# Varying a nanobody against an Ilumatobacter CAP domain

The target is a CAP domain-containing protein from Ilumatobacter, possibly just one domain of it.

Target sequence: MVLSLVNAERAARGIAPVSLQGQLTQAAQAHAADQFNRDCLTQLSHTGTDGSNPGVRIARTGFSIRAWAENIACGQRSPAQVMTAWMNSSGHRRNILNASLTHIGISVSPDSDGRLYWVQVFATPR

Starting nanobody, numbered sequentially along the chain: QVQLQESGGGLVQPGGSLRLSCAASGTTVGDSLMGWYRQAPGKERELVASIDSGGFIKYAESVEGRFTISRDNVKNTLYLQMNSLKPEDTAMYYCRDFFGQSWGQGTQVTVSS

In silico complex, binder last:
């Protein structure tokens, strides 16, 4: 669902689609879970609790990186809601519409209260 | 319109097993984020297990190693296999479709000595 929404936004602007990639999805899953103890509005971070940035997390999977980007969100209840939120933010929108990024990993993870943490990780392999 | 119907609850002795089922319509369990919650009397509802469309599974610490979430995409049904049941597992168990924002009606599990 998120993948098709991302590729619809890219297609509307003549940008090539991104392809789902398993190692990027692994990185996204780990970071989504890492956010559970953080306040949804004030403490979401691209920095992992171990100090890692998205590039480090992607590299740990064995994916050979030329370029990367990451969007995160918390609290949106559906793929449509999170995509609307990201497209209404210029930084997040820029990542989604970046023609130089070719692959994506996507995770949505519920915490114990049912709140959803969303991570999308983009990368281009070497 | 999503509809979720749980079944399989009942009365069981400590150490016993039960398998819960959640029959779904109006959604495809294999395409959504699905989960089981439970609520004991006087307590808040808590997540027990979840499974996403890619098959990634998460368990609450209190049930890990004893409970197994699974699904049958042909029958459009979510399952929870509960082994080594303890009195602390006594609760109403609910099926959840996160993207459909829907709950089932619940099935009671009672573990008594």
């Amino acid at each position: 669902m998120v993948l098709s929404l991302v590729n619809a936004e890219r297609a509307a602007r003549g940008i090539a689609p991104v392809s789902l990639q398993g190692q990027l999805t692994q990185a996204a899953q780990a970071h989504a879970a890492d956010q559970f103890n953080r306040d949804c509005l004030t403490q979401l971070s691209h920095t992992g609790t171990d100090g890692s940035n998205p590039g480090v997390r992607i590299a740990r999977t064995g994916f050979s990186i030329r370029a990367w980007a990451e969007n995160i969100a918390c609290g949106q209840r559906s793929p449509a809601q999170v995509m609307t939120a990201w497209m209404n933010s210029s930084g997040h929108r820029r990542n989604i519409l970046n023609a130089s990024l070719t692959h994506i990993g996507i995770s949505v993870s519920p915490d114990s209260d049912g709140r959803l943490y969303w991570v999308q990780v983009f990368a281009t392999p070497r | 319109q999503v509809q979720l119907q749980e079944s399989g609850g009942g009365l069981v002795q400590p150490g016993g097993s039960l398998r819960l089922s959640c029959a779904a319509s109006g959604t495809t369990v294999g395409d959504s984020l699905m989960g089981w919650y439970r609520q004991a009397p006087g307590k808040e509802r808590e997540l027990v297990a979840s499974i996403d469309s890619g098959g990634f599974i998460k368990y609450a610490e209190s049930v890990e190693g004893r409970f197994t979430i699974s699904r049958d995409n042909v029958k459009n049904t979510l399952y929870l296999q509960m082994n080594s049941l303890k009195p602390e597992d006594t609760a109403m168990y609910y099926c959840r479709d996160f993207f459909g924002q829907s709950w089932g009606q619940g099935t009671q599990v009672t573990v008594s000595s």

Every structure and every effect on binding here is a computed prediction, not a measurement.

## Variant 1

Would a nanobody with p.Lys58Asn, p.Gly100Ser and p.Gln101Glu bind better or worse than the starting design? Better, the prediction says, making it the running best.

In CDR3, Gln101 hydrogen-bonds to target Arg77. Glu101 turns this into a salt bridge, a plausible source of the gain, though no substitution is tested alone. In CDR2, Lys58 rests against target Phe36, whereas Asn58 only grazes target Ser109 and Pro110. Position 100 makes no lasting contact either way. Elsewhere, binder Leu33 picks up target Leu116, and binder Tyr37 loses its hydrogen bond to the target's Gly114 backbone.

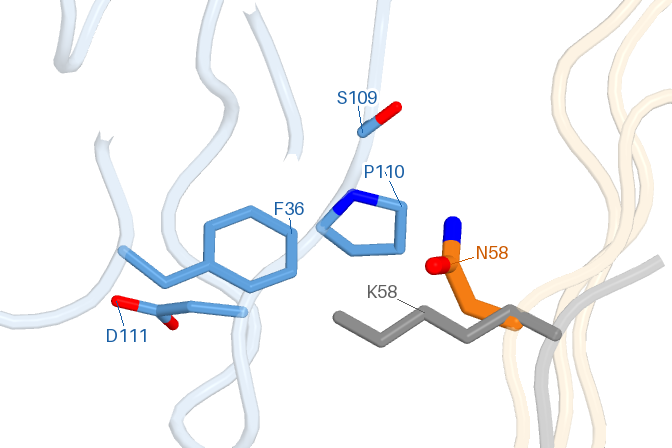
p.Lys58Asn near target Phe36, Ser109 and Pro110, with the old side chain gray, the new one orange and target residues blue. Each close-up shows one of several predicted models, with close polar atoms joined by dashes; only those that persist from model to model count as bonds in the text.

## Variant 2

Do p.Leu33Gln, p.Ser50Leu and p.Glu101Asp damage the interface? Yes, binding is predicted to suffer badly.

No reliable complex emerges, so only the old contacts offer clues. Leu33, in CDR1, sits on a hydrophobic patch formed by target Val108, Pro110 and Leu116, which should suit polar glutamine poorly. Leucine may be too bulky where CDR2's Ser50 meets that proline, and the shorter Asp101 may struggle to reach target Arg77.

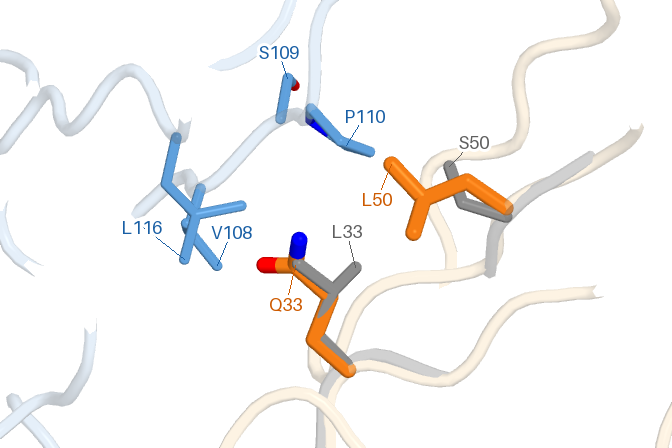
p.Leu33Gln and p.Ser50Leu, overlaid on the earlier pose, with target Val108, Pro110 and Leu116.

## Variant 3

Do p.Asp31Arg, p.Leu33Gly and p.Ser50Gly bring stronger binding than the running best? No, predicted binding weakens sharply.

The model cannot place this nanobody with confidence. The glycines remove both side chains that meet target Pro110 from positions 33 and 50, probably leaving a hollow. Asp31, in CDR1, only brushes target Met1, so the effect of reversing its charge is harder to judge.

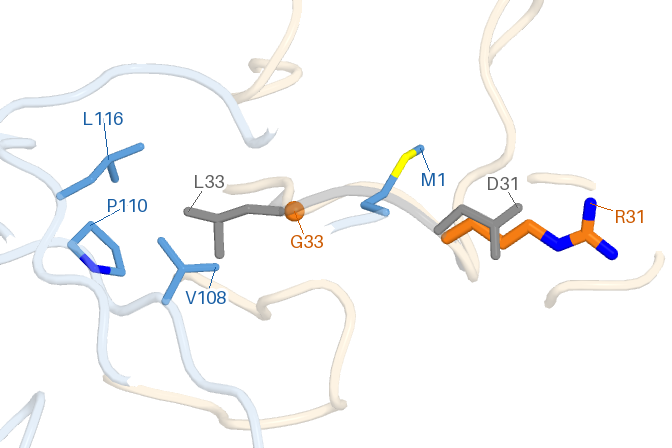
p.Leu33Gly and p.Asp31Arg, overlaid on the earlier pose, with target Met1, Val108, Pro110 and Leu116.

## Variant 4

Is a variant with p.Leu33Ile, p.Phe56Trp and p.Phe98Glu likely to gain or lose affinity? It is expected to lose a great deal.

Its binding position is unresolved. In the running best, CDR3's Phe98 covers target Pro110, Gly114 and Leu116, and burying a glutamate there should be costly. Isoleucine also reshapes binder position 33, while tryptophan enlarges the CDR2 ring lying against target Gln29, so the blame may be shared.

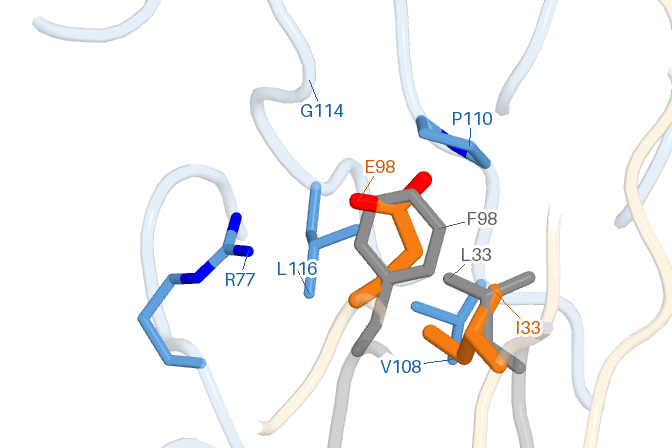
p.Leu33Ile and p.Phe98Glu, with target Arg77, Val108, Pro110, Gly114 and Leu116.

## Variant 5

Would the variant with p.Thr28Ile, p.Asp31Val and p.Glu101Gln bind the target better or worse than the running best? Far worse, according to the model.

No dependable pose appears. Gln101 gives up the salt bridge to target Arg77, but the starting design docks with that same glutamine. In CDR1, Thr28 has no stable target contact and Asp31 hardly any. The contacts do not explain so large a drop.

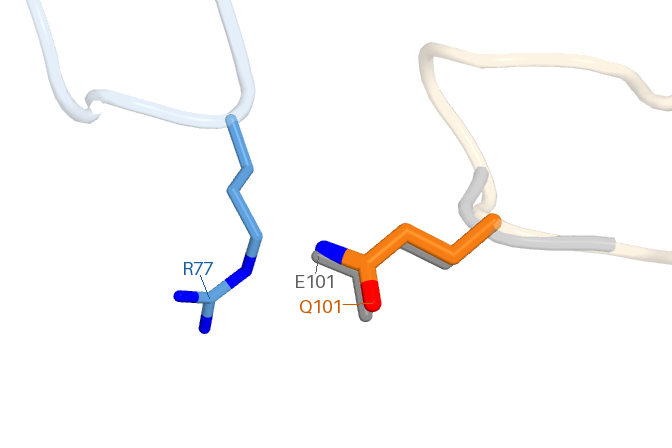
p.Glu101Gln, overlaid on the earlier pose, with target Arg77.

## Variant 6

Do p.Asp52Leu, p.Asn58Phe and p.Glu101Arg harm the interface? Yes, the predicted harm is severe.

The model finds no convincing fit. Arg101 would face target Arg77 with a like charge, replacing attraction with repulsion. The CDR2 substitutions add hydrophobic bulk where contact is light, at position 52 beside target Val108 and at position 58 beside target Ser109 and Pro110. Their part cannot be separated from the charge reversal.

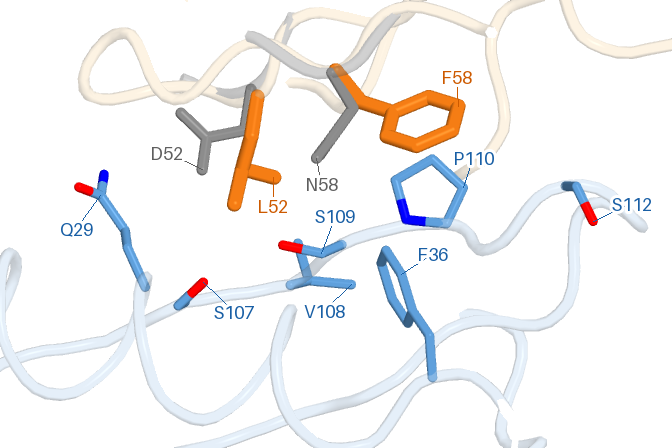
p.Asn58Phe and p.Asp52Leu, overlaid on the earlier pose, with target Phe36, Val108, Ser109 and Pro110.

## Variant 7

Do p.Asp31Glu, p.Leu33Asn and p.Phe98Lys strengthen binding? No, modelled binding falls steeply.

This variant also lacks a credible pose. Binder Leu33 and Phe98 together cover target Pro110 and Leu116, and an amide and a charged amine would find little to bond with on those side chains. Glu31 keeps its charge at the interface's edge and seems a less likely cause.

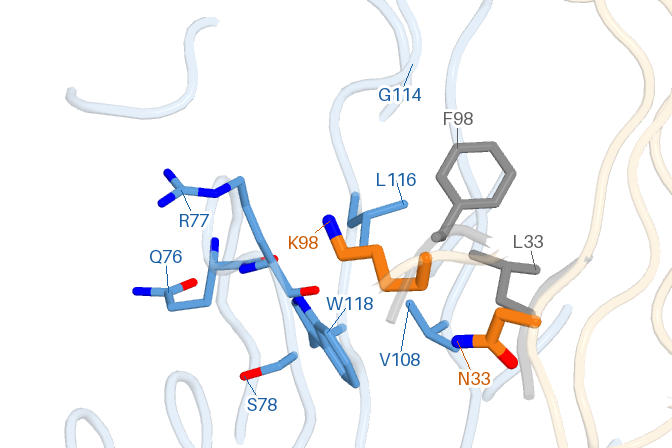
p.Phe98Lys and p.Leu33Asn, overlaid on the earlier pose, with target Arg77, Val108, Leu116 and Trp118.

## Variant 8

Is p.Asn58Tyr alone likely to gain or lose affinity? The prediction is a large loss.

Asn58 only skims target Ser109 and Pro110, yet this single substitution leaves the model unable to settle on a complex. The starting design accommodates a long, flexible lysine here, so the trouble may be the width and rigidity of a ring. That would also fit variant 6, which carries Phe58.

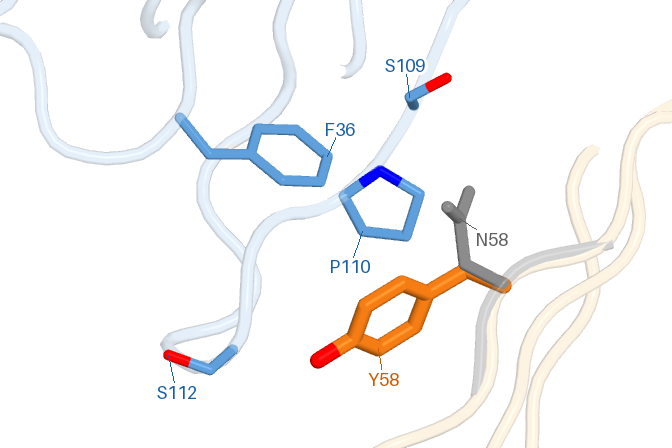
p.Asn58Tyr, overlaid on the earlier pose, with target Phe36, Ser109, Pro110 and Ser112.

## Variant 9

Would p.Ile57Thr bind better or worse than the running best? Better, in the model, and the substitution is carried forward.

Ile57, in CDR2, has no consistent contact with the target, and Thr57 only just reaches target Gln29. That hardly explains the gain. A smaller, more polar residue may help the loop sit well between its neighbours Phe56 and Asn58.

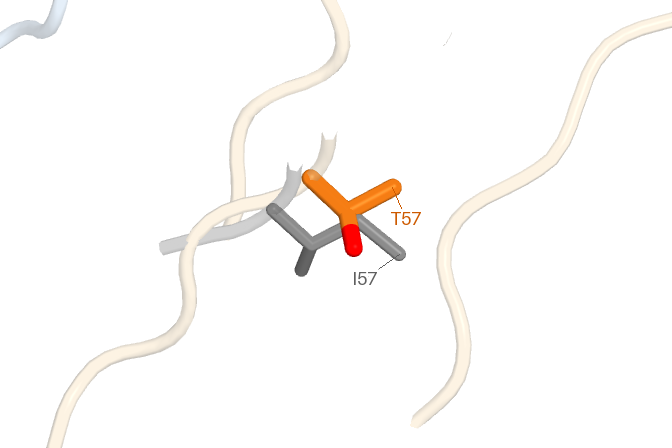
p.Ile57Thr, with no target residue close enough to be drawn.

## Variant 10

Do p.Val29Ile, p.Asp52Phe and p.Ser53Gly damage the interface? No, they are predicted to benefit binding, and this becomes the running best.

Where binder Asp52 only grazes target Val108, Phe52 lies against both Ser107 and Val108 on that target strand. A ring plausibly covers this surface better than a carboxylate. Binder positions 29 and 53 stay clear of the target, though they could influence loop shape. Binder Leu47 and Asn58 also gain contact with target Phe36, while binder Phe98 lets go of target Gly114.

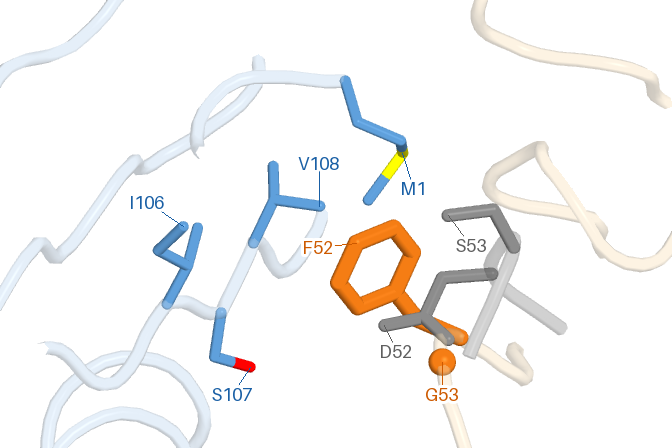
p.Asp52Phe and p.Ser53Gly, with target Met1, Ile106, Ser107 and Val108.

## Variant 11

Do p.Phe56Leu, p.Asn58Tyr and p.Phe99Gln bring stronger binding? No, it is predicted to be much weaker.

No trustworthy pose results. Tyr58, already disruptive alone, replaces an asparagine that now touches target Phe36 and hydrogen-bonds to target Ser109. In CDR3, polar Gln99 replaces a ring nestled among target Pro79, Val108, Leu116 and Trp118. Leu56 also removes the ring resting on the target's helical Thr25 and Gln29.

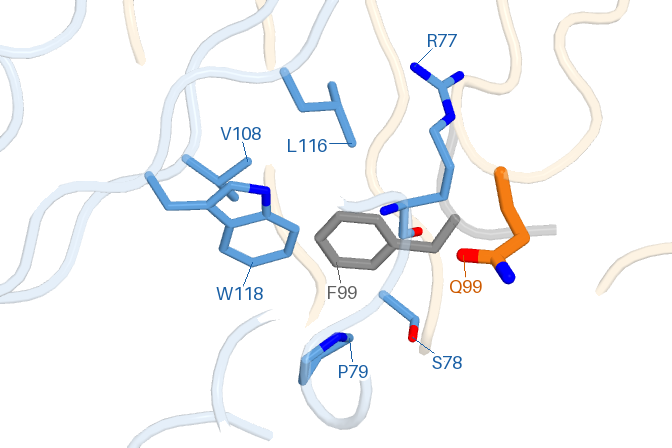
p.Phe99Gln, with target Pro79, Val108, Leu116 and Trp118.

## Variant 12

Is a variant with p.Ser50Pro, p.Phe56Leu and p.Asn58Asp likely to gain or lose affinity? It is expected to lose affinity, although it still docks.

Binder Pro50 keeps the contact with target Pro110. Leu56 stays on target Gln29, adding a hydrogen bond involving the backbone, but no longer reaches target Thr25. Asp58 loses both target Phe36 and the hydrogen bond to Ser109, and merely skims target Ala33. Binder Leu47 also leaves Phe36, and binder Arg96 comes close to the like-charged target Arg77. Together these shifts suggest a poorer fit.

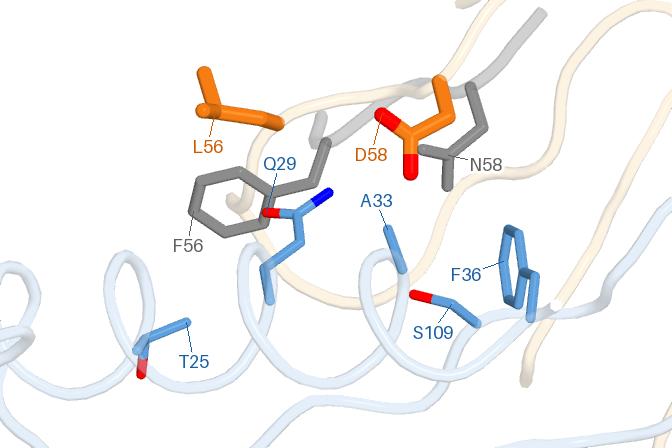
p.Phe56Leu and p.Asn58Asp, with target Thr25, Gln29, Ala33, Phe36 and Ser109.

## Variant 13

Would a nanobody carrying p.Phe56Met, p.Phe98Ile and p.Phe99Ile bind better or worse than the running best? The computed answer is much worse.

All the replacements are hydrophobic, yet the docking becomes uncertain. Binder Phe98 and Phe99 spread over the target surface around Pro110, Leu116 and Trp118, which smaller, branched isoleucines probably cannot fill. Met56 removes the ring against the target helix too. Shape seems to matter as well as greasiness.

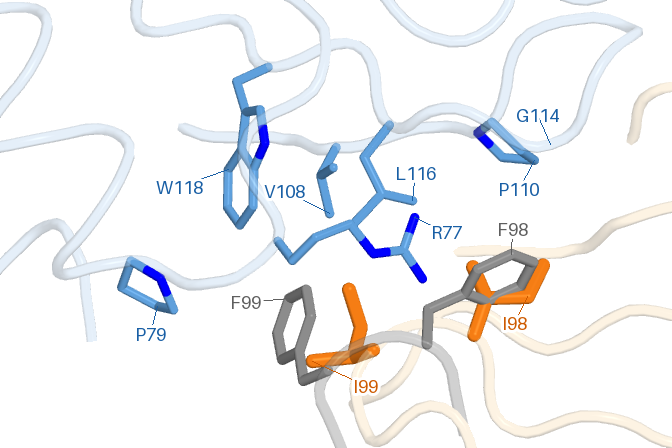
p.Phe99Ile and p.Phe98Ile, with target Pro79, Val108, Pro110, Leu116 and Trp118.

## Variant 14

Do p.Phe56Met, p.Tyr59His and p.Phe98Ile hurt the interface? Yes, predicted binding deteriorates greatly.

Again the nanobody finds no clear placement, even with its Phe99 intact. Tyr59, in CDR2, only brushes target Phe36, so suspicion falls on the substitutions shared with variant 13. Losing the ring on target Thr25 and Gln29, the ring on target Pro110 and Leu116, or both, may be enough.

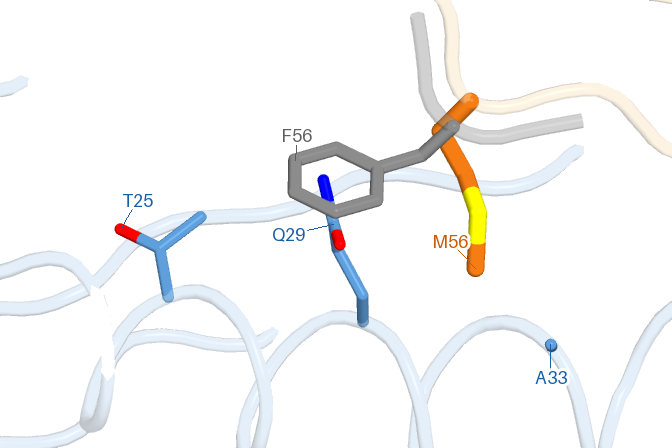
p.Phe56Met, with target Thr25, Gln29 and Ala33.

## Variant 15

Does p.Phe99Leu bring stronger binding than the running best? No, modelled binding weakens.

Phe99 sits firmly among target Pro79, Val108, Leu116 and Trp118, while Leu99 makes only glancing contact with target Arg77, Leu116 and Trp118. Binder Leu33 trades target Leu116 for Ser109, and binder Phe56 slips off target Thr25. With just one substitution, this is good evidence that leucine underfills the site.

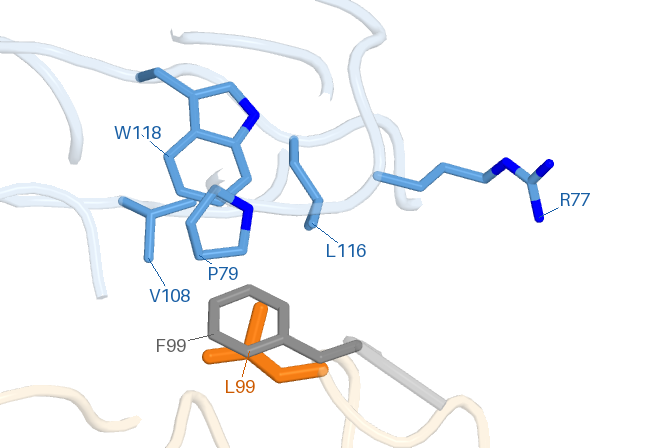
p.Phe99Leu, with target Arg77, Pro79, Val108, Leu116 and Trp118.

## Variant 16

Are p.Leu33Arg, p.Ser50Val and p.Phe99Tyr likely to gain or lose affinity? A heavy loss is expected.

The model offers no firm pose. Arg33 would put a charge on target Val108, Pro110 and Leu116, and Val50 adds bulk beside that proline. Tyr99 keeps the ring but brings a hydroxyl into a largely hydrophobic site. The arginine is the obvious suspect, but it is not tested alone.

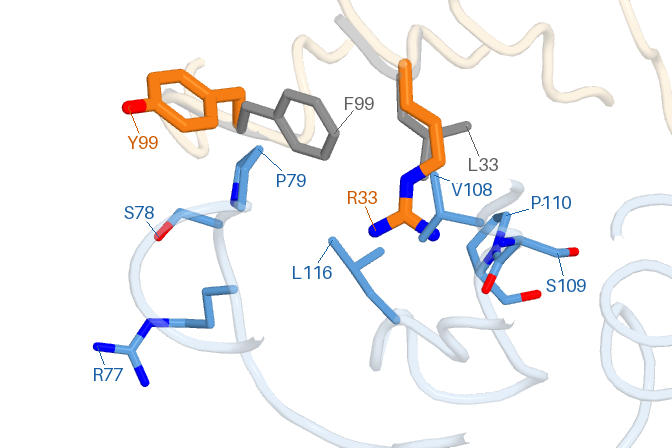
p.Leu33Arg and p.Phe99Tyr, overlaid on the earlier pose, with target Pro79, Val108, Pro110 and Leu116.

## Variant 17

Would p.Phe52Ala bind better or worse than the running best? Worse, by the prediction.

Phe52 covers target Ser107 and Val108, whereas Ala52 holds no lasting contact. Binder Phe56 shifts from target Thr25 toward Ala33, and binder Phe98 regains target Gly114, evidently without making up the difference. This supports the idea that the ring contributes to the gain in variant 10.

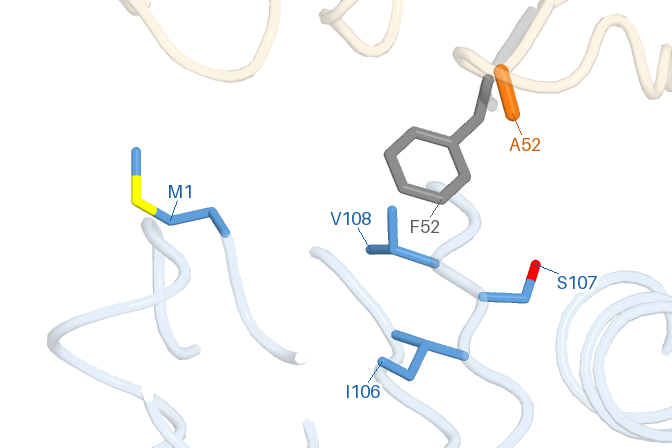
p.Phe52Ala, with target Met1, Ile106, Ser107 and Val108.

## What this target wants

The best design overall is variant 10, which carries p.Val29Ile, p.Asp52Phe, p.Ser53Gly, p.Ile57Thr, p.Lys58Asn, p.Gly100Ser and p.Gln101Glu. It is predicted to bind far better than the starting nanobody, though confidence in its interface is only moderate.

Final sequence: QVQLQESGGGLVQPGGSLRLSCAASGTTIGDSLMGWYRQAPGKERELVASIFGGGFTNYAESVEGRFTISRDNVKNTLYLQMNSLKPEDTAMYYCRDFFSESWGQGTQVTVSS

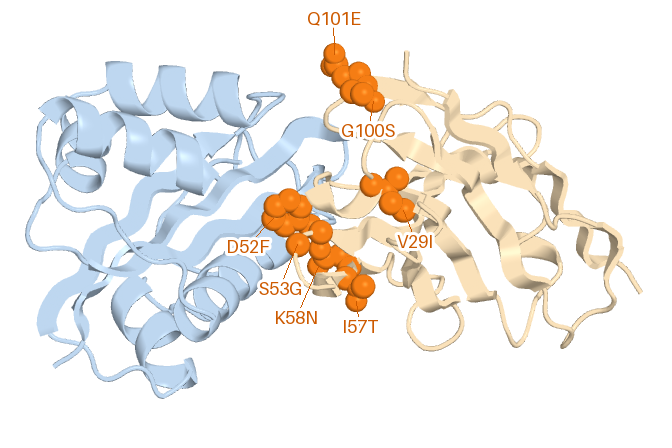
The final complex, with the target pale blue, the binder pale orange and the side chains that differ from the start as orange spheres.

The predictions favor close hydrophobic cover of the target's strands. Binder Leu33 and Phe98 share target Pro110 and Leu116, Phe52 covers target Ser107 and Val108, and Phe99 fills the site beside target Pro79 and Trp118. Single substitutions support the rings at 52 and 99, while the case for 33 and 98 rests on combined changes.

Around this core, they favor a small Ser50 at target Pro110, framework Leu47 against target Phe36 and Pro110, and Phe56 on the target helix at Thr25 and Gln29. Binder position 57 does better with threonine than isoleucine. The favored polar partners are Asn58, hydrogen-bonding to target Ser109, and Glu101, pairing with target Arg77.

The predictions argue against tyrosine, and probably other rings, at binder position 58, and against shrinking Phe52 or Phe99. Less directly, they discourage polar or charged residues at binder positions 33 and 98, and a positive charge facing target Arg77.